# Nanobody variants against a PRC-barrel domain protein

The target was a PRC-barrel domain containing protein from Pseudomonadota.

Target sequence: MQSEVHVPNPTISSSKVEGTDVFNPAGDSLGSIDDLIIDKVSGQVRYAVLEFGGILGMGTDHYPLPWGMLQYDTTKDGYVVDLEKEQLSDAPRYARDAEPEYTEEYGRGVHDYYGTPWTR

Starting nanobody, numbered sequentially like the target: QVQLVESGGGLVQAGGSLRLSCAASGLDIEDYNLGWFRQAPGKEREFVAAINLIDVTKYADSVKGRFTISRDNSKNTQYLQMNSLKPEDTAVYYCAAARQPTGRGRESEIYWGQGTQVTVSS

Predicted starting complex, target first:
């Protein structure tokens, strides 16, 4: 089960979100946050980009996760996502040098995969 | 305590095949990202192939379609099947195992094998 409702110091700089660990409720490491995708008009964070796999930065993949899936856990000082690592097998992903445009159509595909509501 | 031991290297004619094995002890490969790198004389070590915790594979462009990485968790061993070998594949091949990276600039712990020579004659 995921993180607490009460979070001391509830804000974080984007540069510190990068590198923050991500886990599932079973305690498996799902990697770490590599980037945030922010709506340039509203300032809303749309996605956290999860970096998973690889050795020495080779063979990694990047997985945009809708921000609403992440729940901060003060005991882990990181985020928890209710996701089995095997669900990443078919998830939307890209290599570092092939980052897509984050269009509305792309975002709907990501939300459809994770079963989360798409909102503007 | 942790050891990765490569085997299966050797001399082969161009167009031939070899299968490299990398047996692990002191760690459980199912918890690691796995891969192969190679280094030819006078050149930098280069990436060959990787297989992650959920069996997604990646290959260097120079070997795509010819090499296949796999693993057998029950034998705690990873494999590199190398087909259609070329003289430019001549190198020392190293297997590697690495924990998932943890956060902010922190280096993952990486284990390397001792290397096995592959020589492809024309």
């Amino acid at each position: 089960m995921q993180s607490e409702v009460h979070v001391p110091n509830p804000t974080i700089s984007s540069s510190k979100v990068e590198g923050t660990d991500v886990f599932n409720p079973a305690g498996d490491s799902l990697g770490s946050i590599d980037d945030l995708i922010i709506d340039k008009v509203s300032g809303q964070v749309r996605y956290a980009v999860l970096e998973f796999g690889g050795i020495l930065g080779m063979g990694t993949d990047h997985y945009p996760l809708p921000w609403g899936m992440l729940q901060y856990d003060t005991t882990k000082d990181g985020y928890v996502v209710d996701l089995e690592k095997e669900q990443l097998s078919d998830a939307p992903r890209y290599a570092r040098d092939a980052e897509p445009e984050y269009t509305e159509e792309y975002g709907r595909g990501v939300h459809d995969y994770y079963g989360t509501p798409w909102t503007r | 305590q942790v050891q990765l031991v490569e085997s299966g290297g050797g001399l082969v004619q161009a167009g031939g095949s070899l299968r490299l094995s990398c047996a692990a002890s002191g760690l459980d490969i199912e918890d690691y990202n796995l891969g192969w790198f190679r280094q030819a004389p006078g050149k930098e070590r280069e990436f060959v192939a990787a297989i992650n915790l959920i069996d997604v594979t990646k290959y260097a462009d120079s070997v795509k379609g010819r090499f296949t990485i796999s693993r057998d968790n029950s034998k705690n061993t990873q494999y590199l099947q190398m087909n259609s070998l070329k003289p430019e594949d001549t190198a020392v091949y190293y297997c590697a195992a690495a924990r998932q990276p943890t956060g902010r600039g922190r280096e993952s712990e990486i284990y390397w094998g001792q290397g096995t020579q592959v020589t492809v004659s024309s």

All structures and binding outcomes here are computed predictions, and none was measured experimentally.

## 1. Positions 33 and 101

The nanobody mutations were N to V at position 33 (CDR1) and P to T at position 101 (CDR3). The predicted outcome for target engagement was a loss. N33 had hydrogen-bonded to the backbone of G54 in a glycine-rich target loop. V33 added contact with target I55, but its nonpolar side chain could not make that bond. T101 bonded to G54 instead, apparently without compensating, and the starting design was kept.

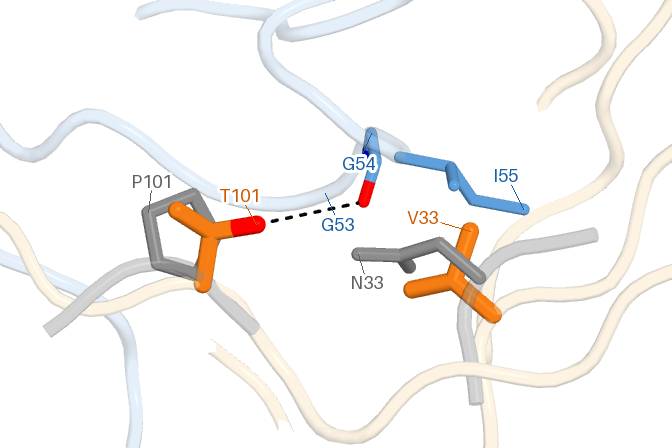
N to V at position 33 and P to T at position 101 near target G53, G54 and I55, with old side chains gray, new ones orange and target residues blue. Here and below, any dashes link polar atoms that lie close in one sampled model; some don't hold up in repeat predictions, and the text doesn't count them.

## 2. Positions 52, 54 and 104

This variant combined N to S at position 52 and I to H at position 54 (both CDR2) with R to P at position 104 (CDR3). The computed verdict was greatly reduced binding. The variant could not be placed reliably on the target. N52 and I54 had both rested against target F52, and I54 also against helix residues K85 and L88, a largely nonpolar site that histidine may suit less well. Proline also removed R104's hydrogen bond to the backbone of target K16.

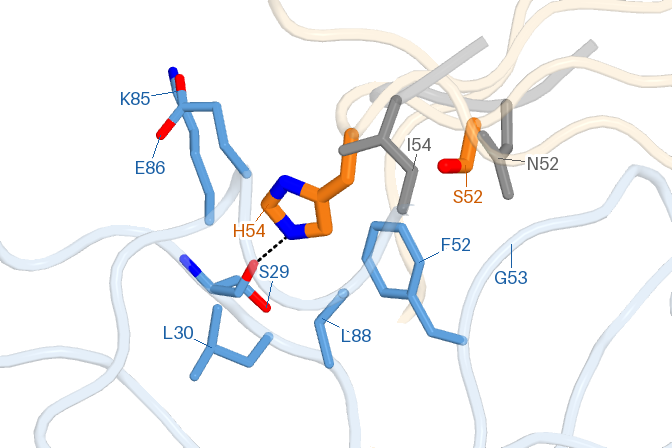
I to H at position 54 and N to S at position 52 near target F52, K85 and L88.

## 3. Positions 35 and 102

The mutations were G to P at position 35 (CDR1) and T to I at position 102 (CDR3). Versus the best design so far, this variant was predicted to be the weaker binder. Its binding position was uncertain. G35 and T102 had only grazed target I55 and D21, respectively, so lost contacts explain little. Proline may have strained a backbone that previously held flexible glycine.

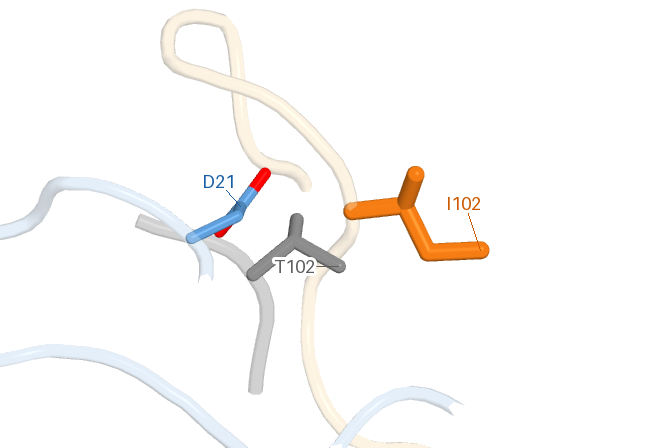
T to I at position 102 near target D21, with the variant laid onto the earlier design's pose.

## 4. Positions 54, 100 and 101

I to H at position 54 was combined with Q to W at position 100 and P to N at position 101, both in CDR3. Per the model, these mutations probably lowered affinity sharply. No dependable binding geometry emerged. Q100 had lain against target S29, G31 and F52 while hydrogen-bonding to the G53 backbone. Tryptophan may have been too bulky there, although the other mutations could also have been responsible.

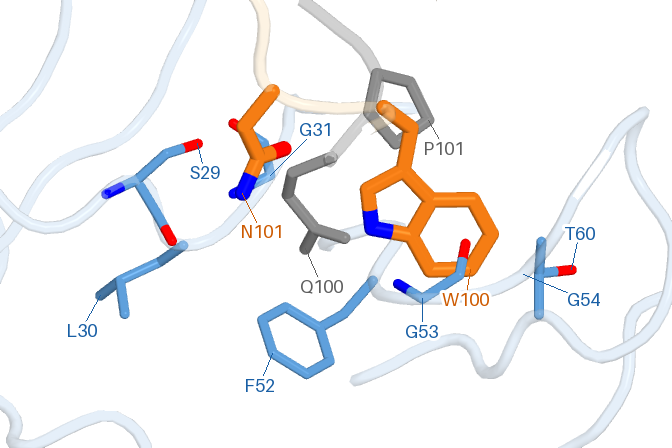
Q to W at position 100 and P to N at position 101 near target S29, F52 and G53, with the variant laid onto the earlier design's pose.

## 5. Positions 58 and 100

The mutations were K to L at position 58 (CDR2) and Q to H at position 100. The predicted result for target engagement was a large loss. The complex was not modelled with confidence. Leucine could not replace the salt bridge between K58 and target D61, and histidine, although polar, may have lacked glutamine's flexible reach to the target G53 backbone.

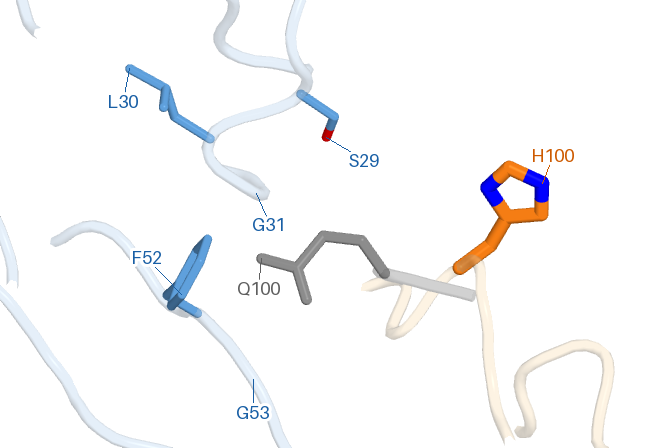
Q to H at position 100 near target S29, G31, F52 and G53, with the variant laid onto the earlier design's pose.

## 6. Positions 33 and 34

This variant carried N to I at position 33 and L to I at position 34, both in CDR1. The modelled verdict was reduced binding. Like valine before it, I33 contacted target G53, G54 and I55 without bonding to the G54 backbone. I34 lost leucine's faint contact with I55. The repeated pattern suggested that extra nonpolar contact at position 33 was a poor exchange for the hydrogen bond.

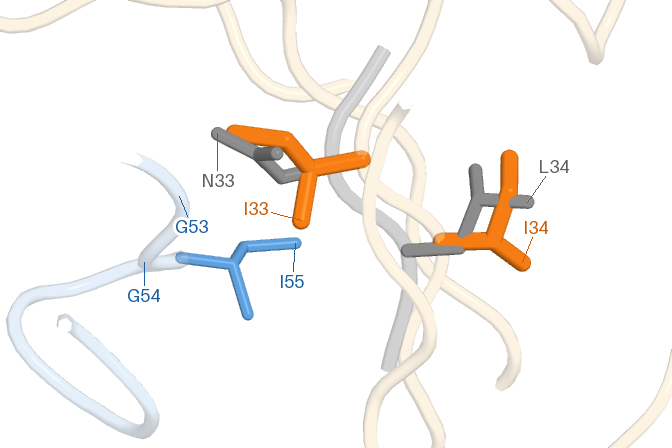
N to I at position 33 and L to I at position 34 near target G53, G54 and I55.

## 7. Positions 58, 98 and 110

K to A at position 58 was combined with two CDR3 mutations, A to L at position 98 and I to L at position 110. Compared with the best design so far, the variant was expected to bind more weakly. A58 still touched target G59 but lost the salt bridge to D61, a plausible cost. L98 kept alanine's contact with target I55, whereas L110 retained L56 and lost I55. Framework residue F37 gained contact with target M58.

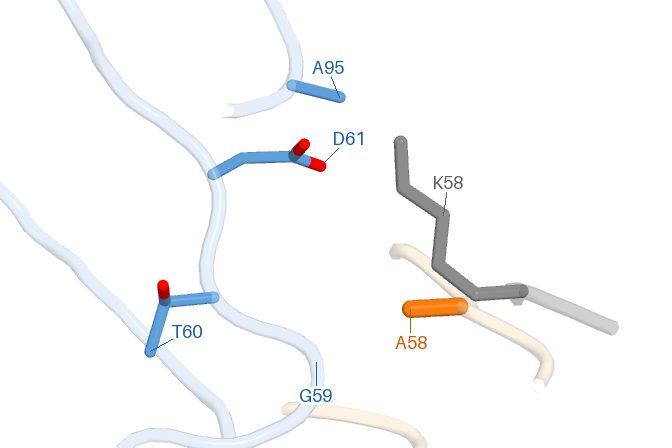
K to A at position 58 near target G59 and D61.

## 8. Positions 34, 58 and 100

The mutations were L to F at position 34, K to Q at position 58 and Q to F at position 100. According to the model, they probably lowered affinity substantially. The variant had no reliable docked position. Neutral Q58 could not form a salt bridge with target D61, and the F100 side chain could not hydrogen-bond to target G53, so either loss may have contributed.

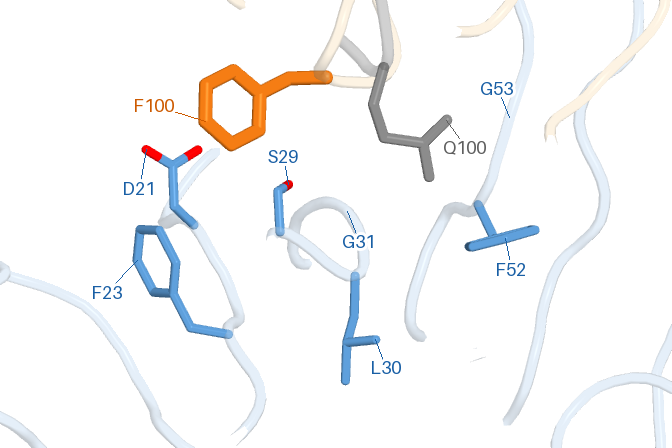
Q to F at position 100 near target S29, G31, F52 and G53.

## 9. Positions 52 and 56

This variant carried N to D at position 52 and V to I at position 56, both in CDR2. The predicted outcome for target engagement was an improvement. D52 lay against target G53 rather than F52, I56 kept valine's contact with target R93, and nanobody A50 gained contact with target I55. A closer fit may have outweighed the expected repulsion between D52 and nearby target D61, but neither mutation was tested alone. Both were carried forward as the best design so far.

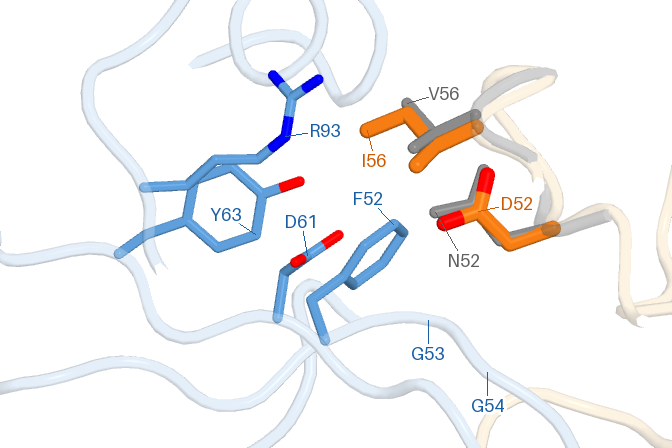
N to D at position 52 and V to I at position 56 near target F52, G53, D61 and R93.

## 10. Positions 33, 35 and 108

The mutations were N to W at position 33, G to L at position 35 and S to A at position 108 (CDR3). The computed verdict was much weaker binding. The variant's placement was unreliable. W33 removed the amide that had bonded to target G54, and together with L35 it added bulk that may have crowded the target loop. S108 had made no steady contact with the target.

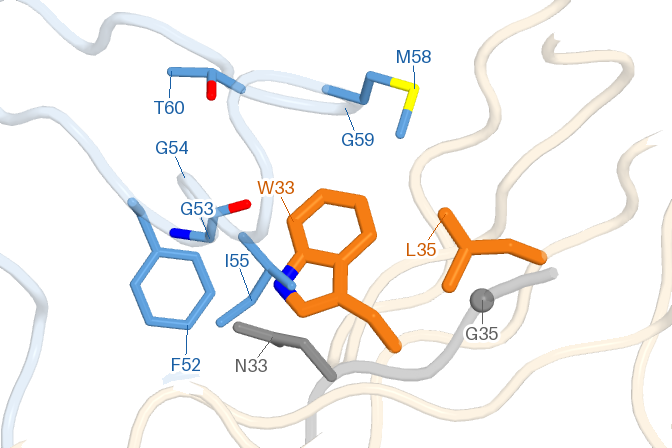
N to W at position 33 and G to L at position 35 near target G53, G54 and I55.

## 11. Positions 35 and 52

G to S at position 35 was paired with D to L at position 52. Versus the best design so far, this variant was predicted to be by far the weaker binder. No trustworthy complex was obtained. Leucine removed the negative charge near target D61 but put a nonpolar group beside G53, whose polar backbone it may have suited poorly. Even serine may have been too large beside target I55.

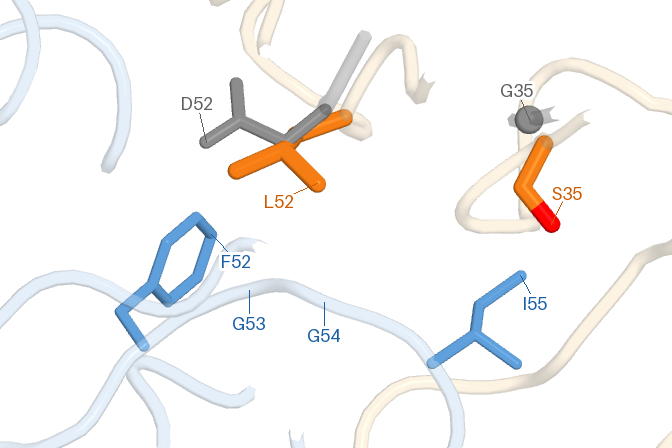
D to L at position 52 and G to S at position 35 near target G53 and I55.

## 12. Positions 54 and 100

The mutations were I to Y at position 54 and Q to V at position 100. Per the model, the pair probably caused a steep fall in affinity. Y54 preserved the contacts with target F52, K85 and L88. The shorter, nonpolar V100 kept target S29 and F52 but lost G31 and the hydrogen bond to G53, while nanobody N33 lost its packing against target G54. These changes pointed to position 100, without clearing tyrosine.

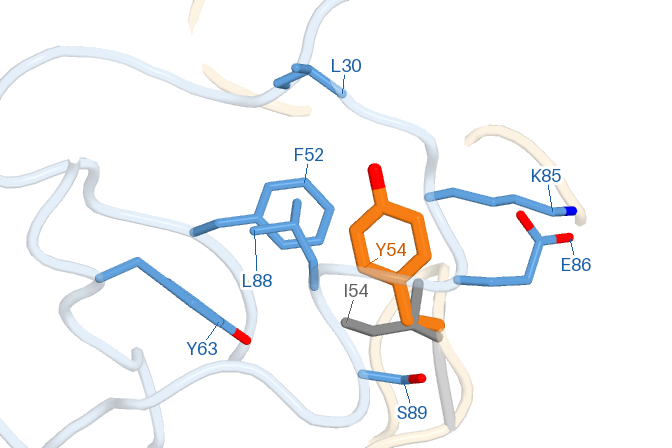
I to Y at position 54 near target F52, K85 and L88.

## 13. Positions 33, 34 and 58

This variant combined N to T at position 33, L to M at position 34 and K to R at position 58. The modelled effect on target engagement was a large loss. T33 touched target G54 and I55 but lost G53 and the backbone hydrogen bond, so polarity alone seemed insufficient. R58 kept the salt bridge to target D61 but brought its positive charge near target R93. M34, like leucine, only brushed target I55, and nanobody A50 lost contact with that residue.

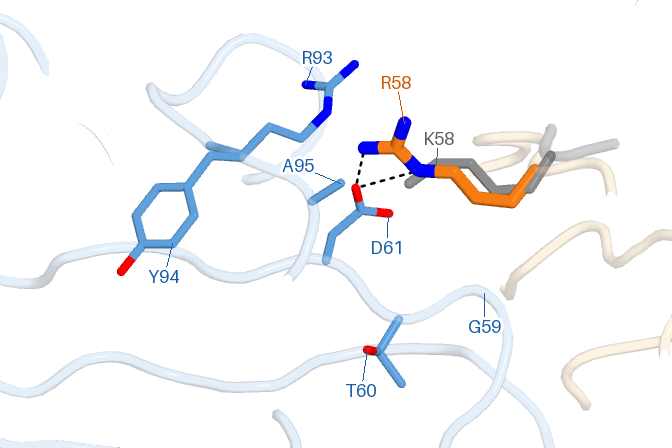
K to R at position 58 near target G59, D61 and R93.

## 14. Positions 35 and 103

The mutations were G to L at position 35 and G to T at position 103 (CDR3). The predicted verdict was greatly reduced binding. G103 had hydrogen-bonded through its backbone to target D21, whereas T103 merely grazed G19. L35 pressed against target G54 and I55, and its neighbours rearranged. Nanobody F37 exchanged target L56 for M58, D52 exchanged G53 for F52, and I110 gained I55 as A50 lost it. The added bulk may have displaced the target loop.

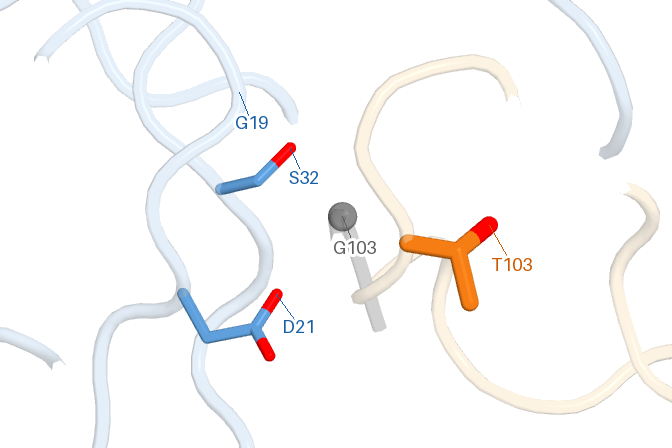
G to T at position 103 near target G19 and D21.

## 15. Positions 35 and 52

G to L at position 35 was paired with D to R at position 52. Against the best design so far, the variant was expected to be a much weaker binder. Its position on the target was unresolved. Arginine might in principle have attracted target D61, but its long side chain may not have fitted beside G53. L35 had appeared in other much weaker variants, so the charge reversal could not be judged separately.

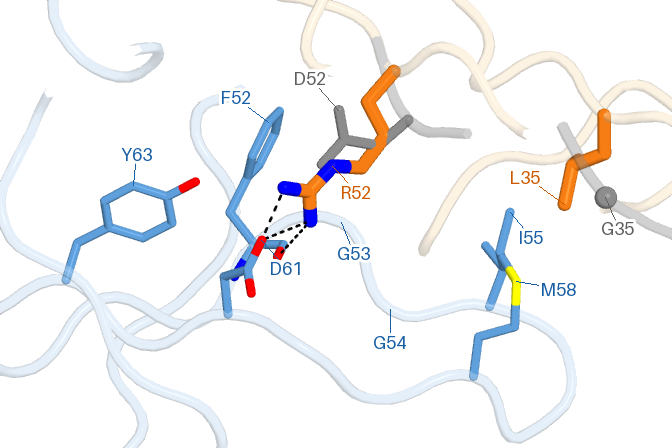
D to R at position 52 and G to L at position 35 near target G53, I55 and D61.

## 16. Positions 52 and 58

The mutations were D to H at position 52 and K to Y at position 58. By the model's estimate, they probably lowered affinity greatly. H52 kept contact with target G53 and hydrogen-bonded to the G59 backbone. Y58 touched target G59 and D61, replacing the salt bridge with a hydrogen bond, and nanobody A50 lost target I55. The new bonds apparently did not make up for the lost charge pair and packing.

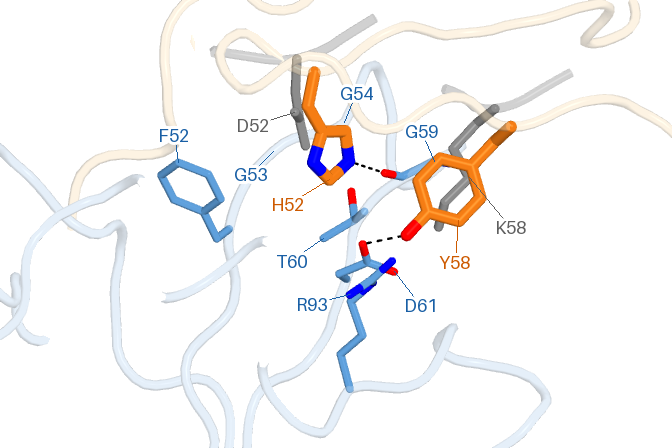
D to H at position 52 and K to Y at position 58 near target G53, G59 and D61.

## 17. Positions 34, 97 and 101

This variant combined L to R at position 34, A to V at position 97 (CDR3) and P to M at position 101. The predicted outcome for target engagement was an improvement. P101 had only skimmed target S29, whereas the longer, flexible M101 lay against target L56 and G57. Framework residue F47 gained contact with target I55, which R34 and V97 touched as lightly as their predecessors had. Wider nonpolar coverage of the loop was a plausible cause, although methionine's contribution was not isolated. All three mutations were retained.

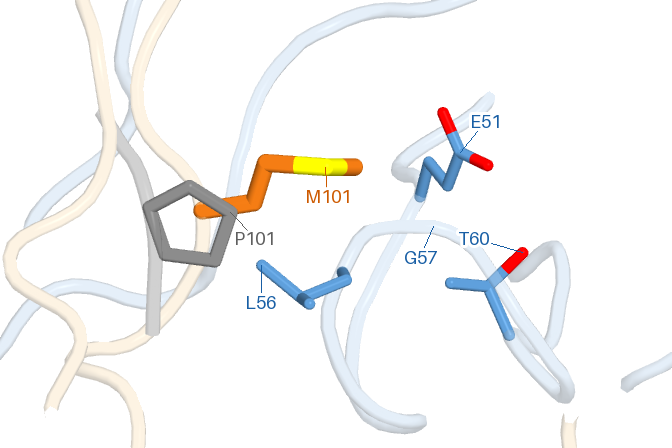
P to M at position 101 near target L56 and G57.

## Best design and what the target favors

Variant 17 was the best design overall, with a confidently modelled interface and far better predicted binding than the start. It carried R34, D52, I56, V97 and M101.

Final sequence: QVQLVESGGGLVQAGGSLRLSCAASGLDIEDYNRGWFRQAPGKEREFVAAIDLIDITKYADSVKGRFTISRDNSKNTQYLQMNSLKPEDTAVYYCAVARQMTGRGRESEIYWGQGTQVTVSS

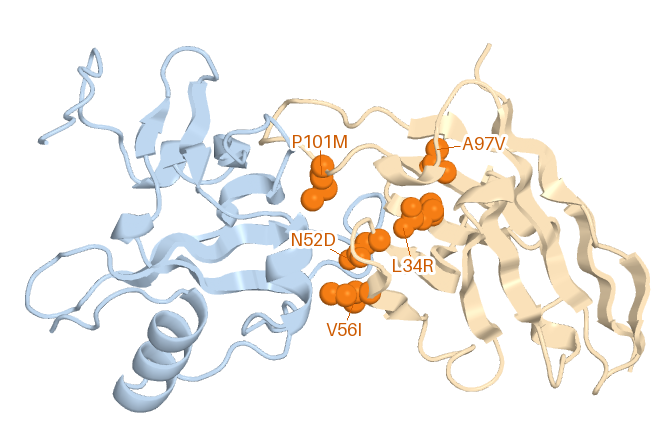
The whole final complex, with the target pale blue, the nanobody pale orange and side chains that differ from the start shown as orange spheres.

The predictions favored nonpolar coverage of target I55, L56 and M58, supplied by nanobody F37, F47, A50, A98, M101, I110 and W112. Nearby, aliphatic L53 and I54 covered target F52 and the adjacent helix, and I56 met target R93.

They also favored specific polar partners: the amides of N33 and Q100 for the backbones of target G54 and G53, and lysine at position 58 for target D61. Small, polar aspartate at position 52 belonged to the best combination. In CDR3, G103 bonded to target D21 through its backbone, R106 formed a salt bridge with D21, and R104 bonded to the backbones of target S15, E18 and G19.

Every variant that replaced N33, G35, I54, K58 or Q100 was predicted to bind worse, although each carried more than one mutation. The predictions therefore argued against trading these polar bonds for nonpolar contact, adding a side chain at position 35, or placing bulky residues at positions 33, 52 and 100.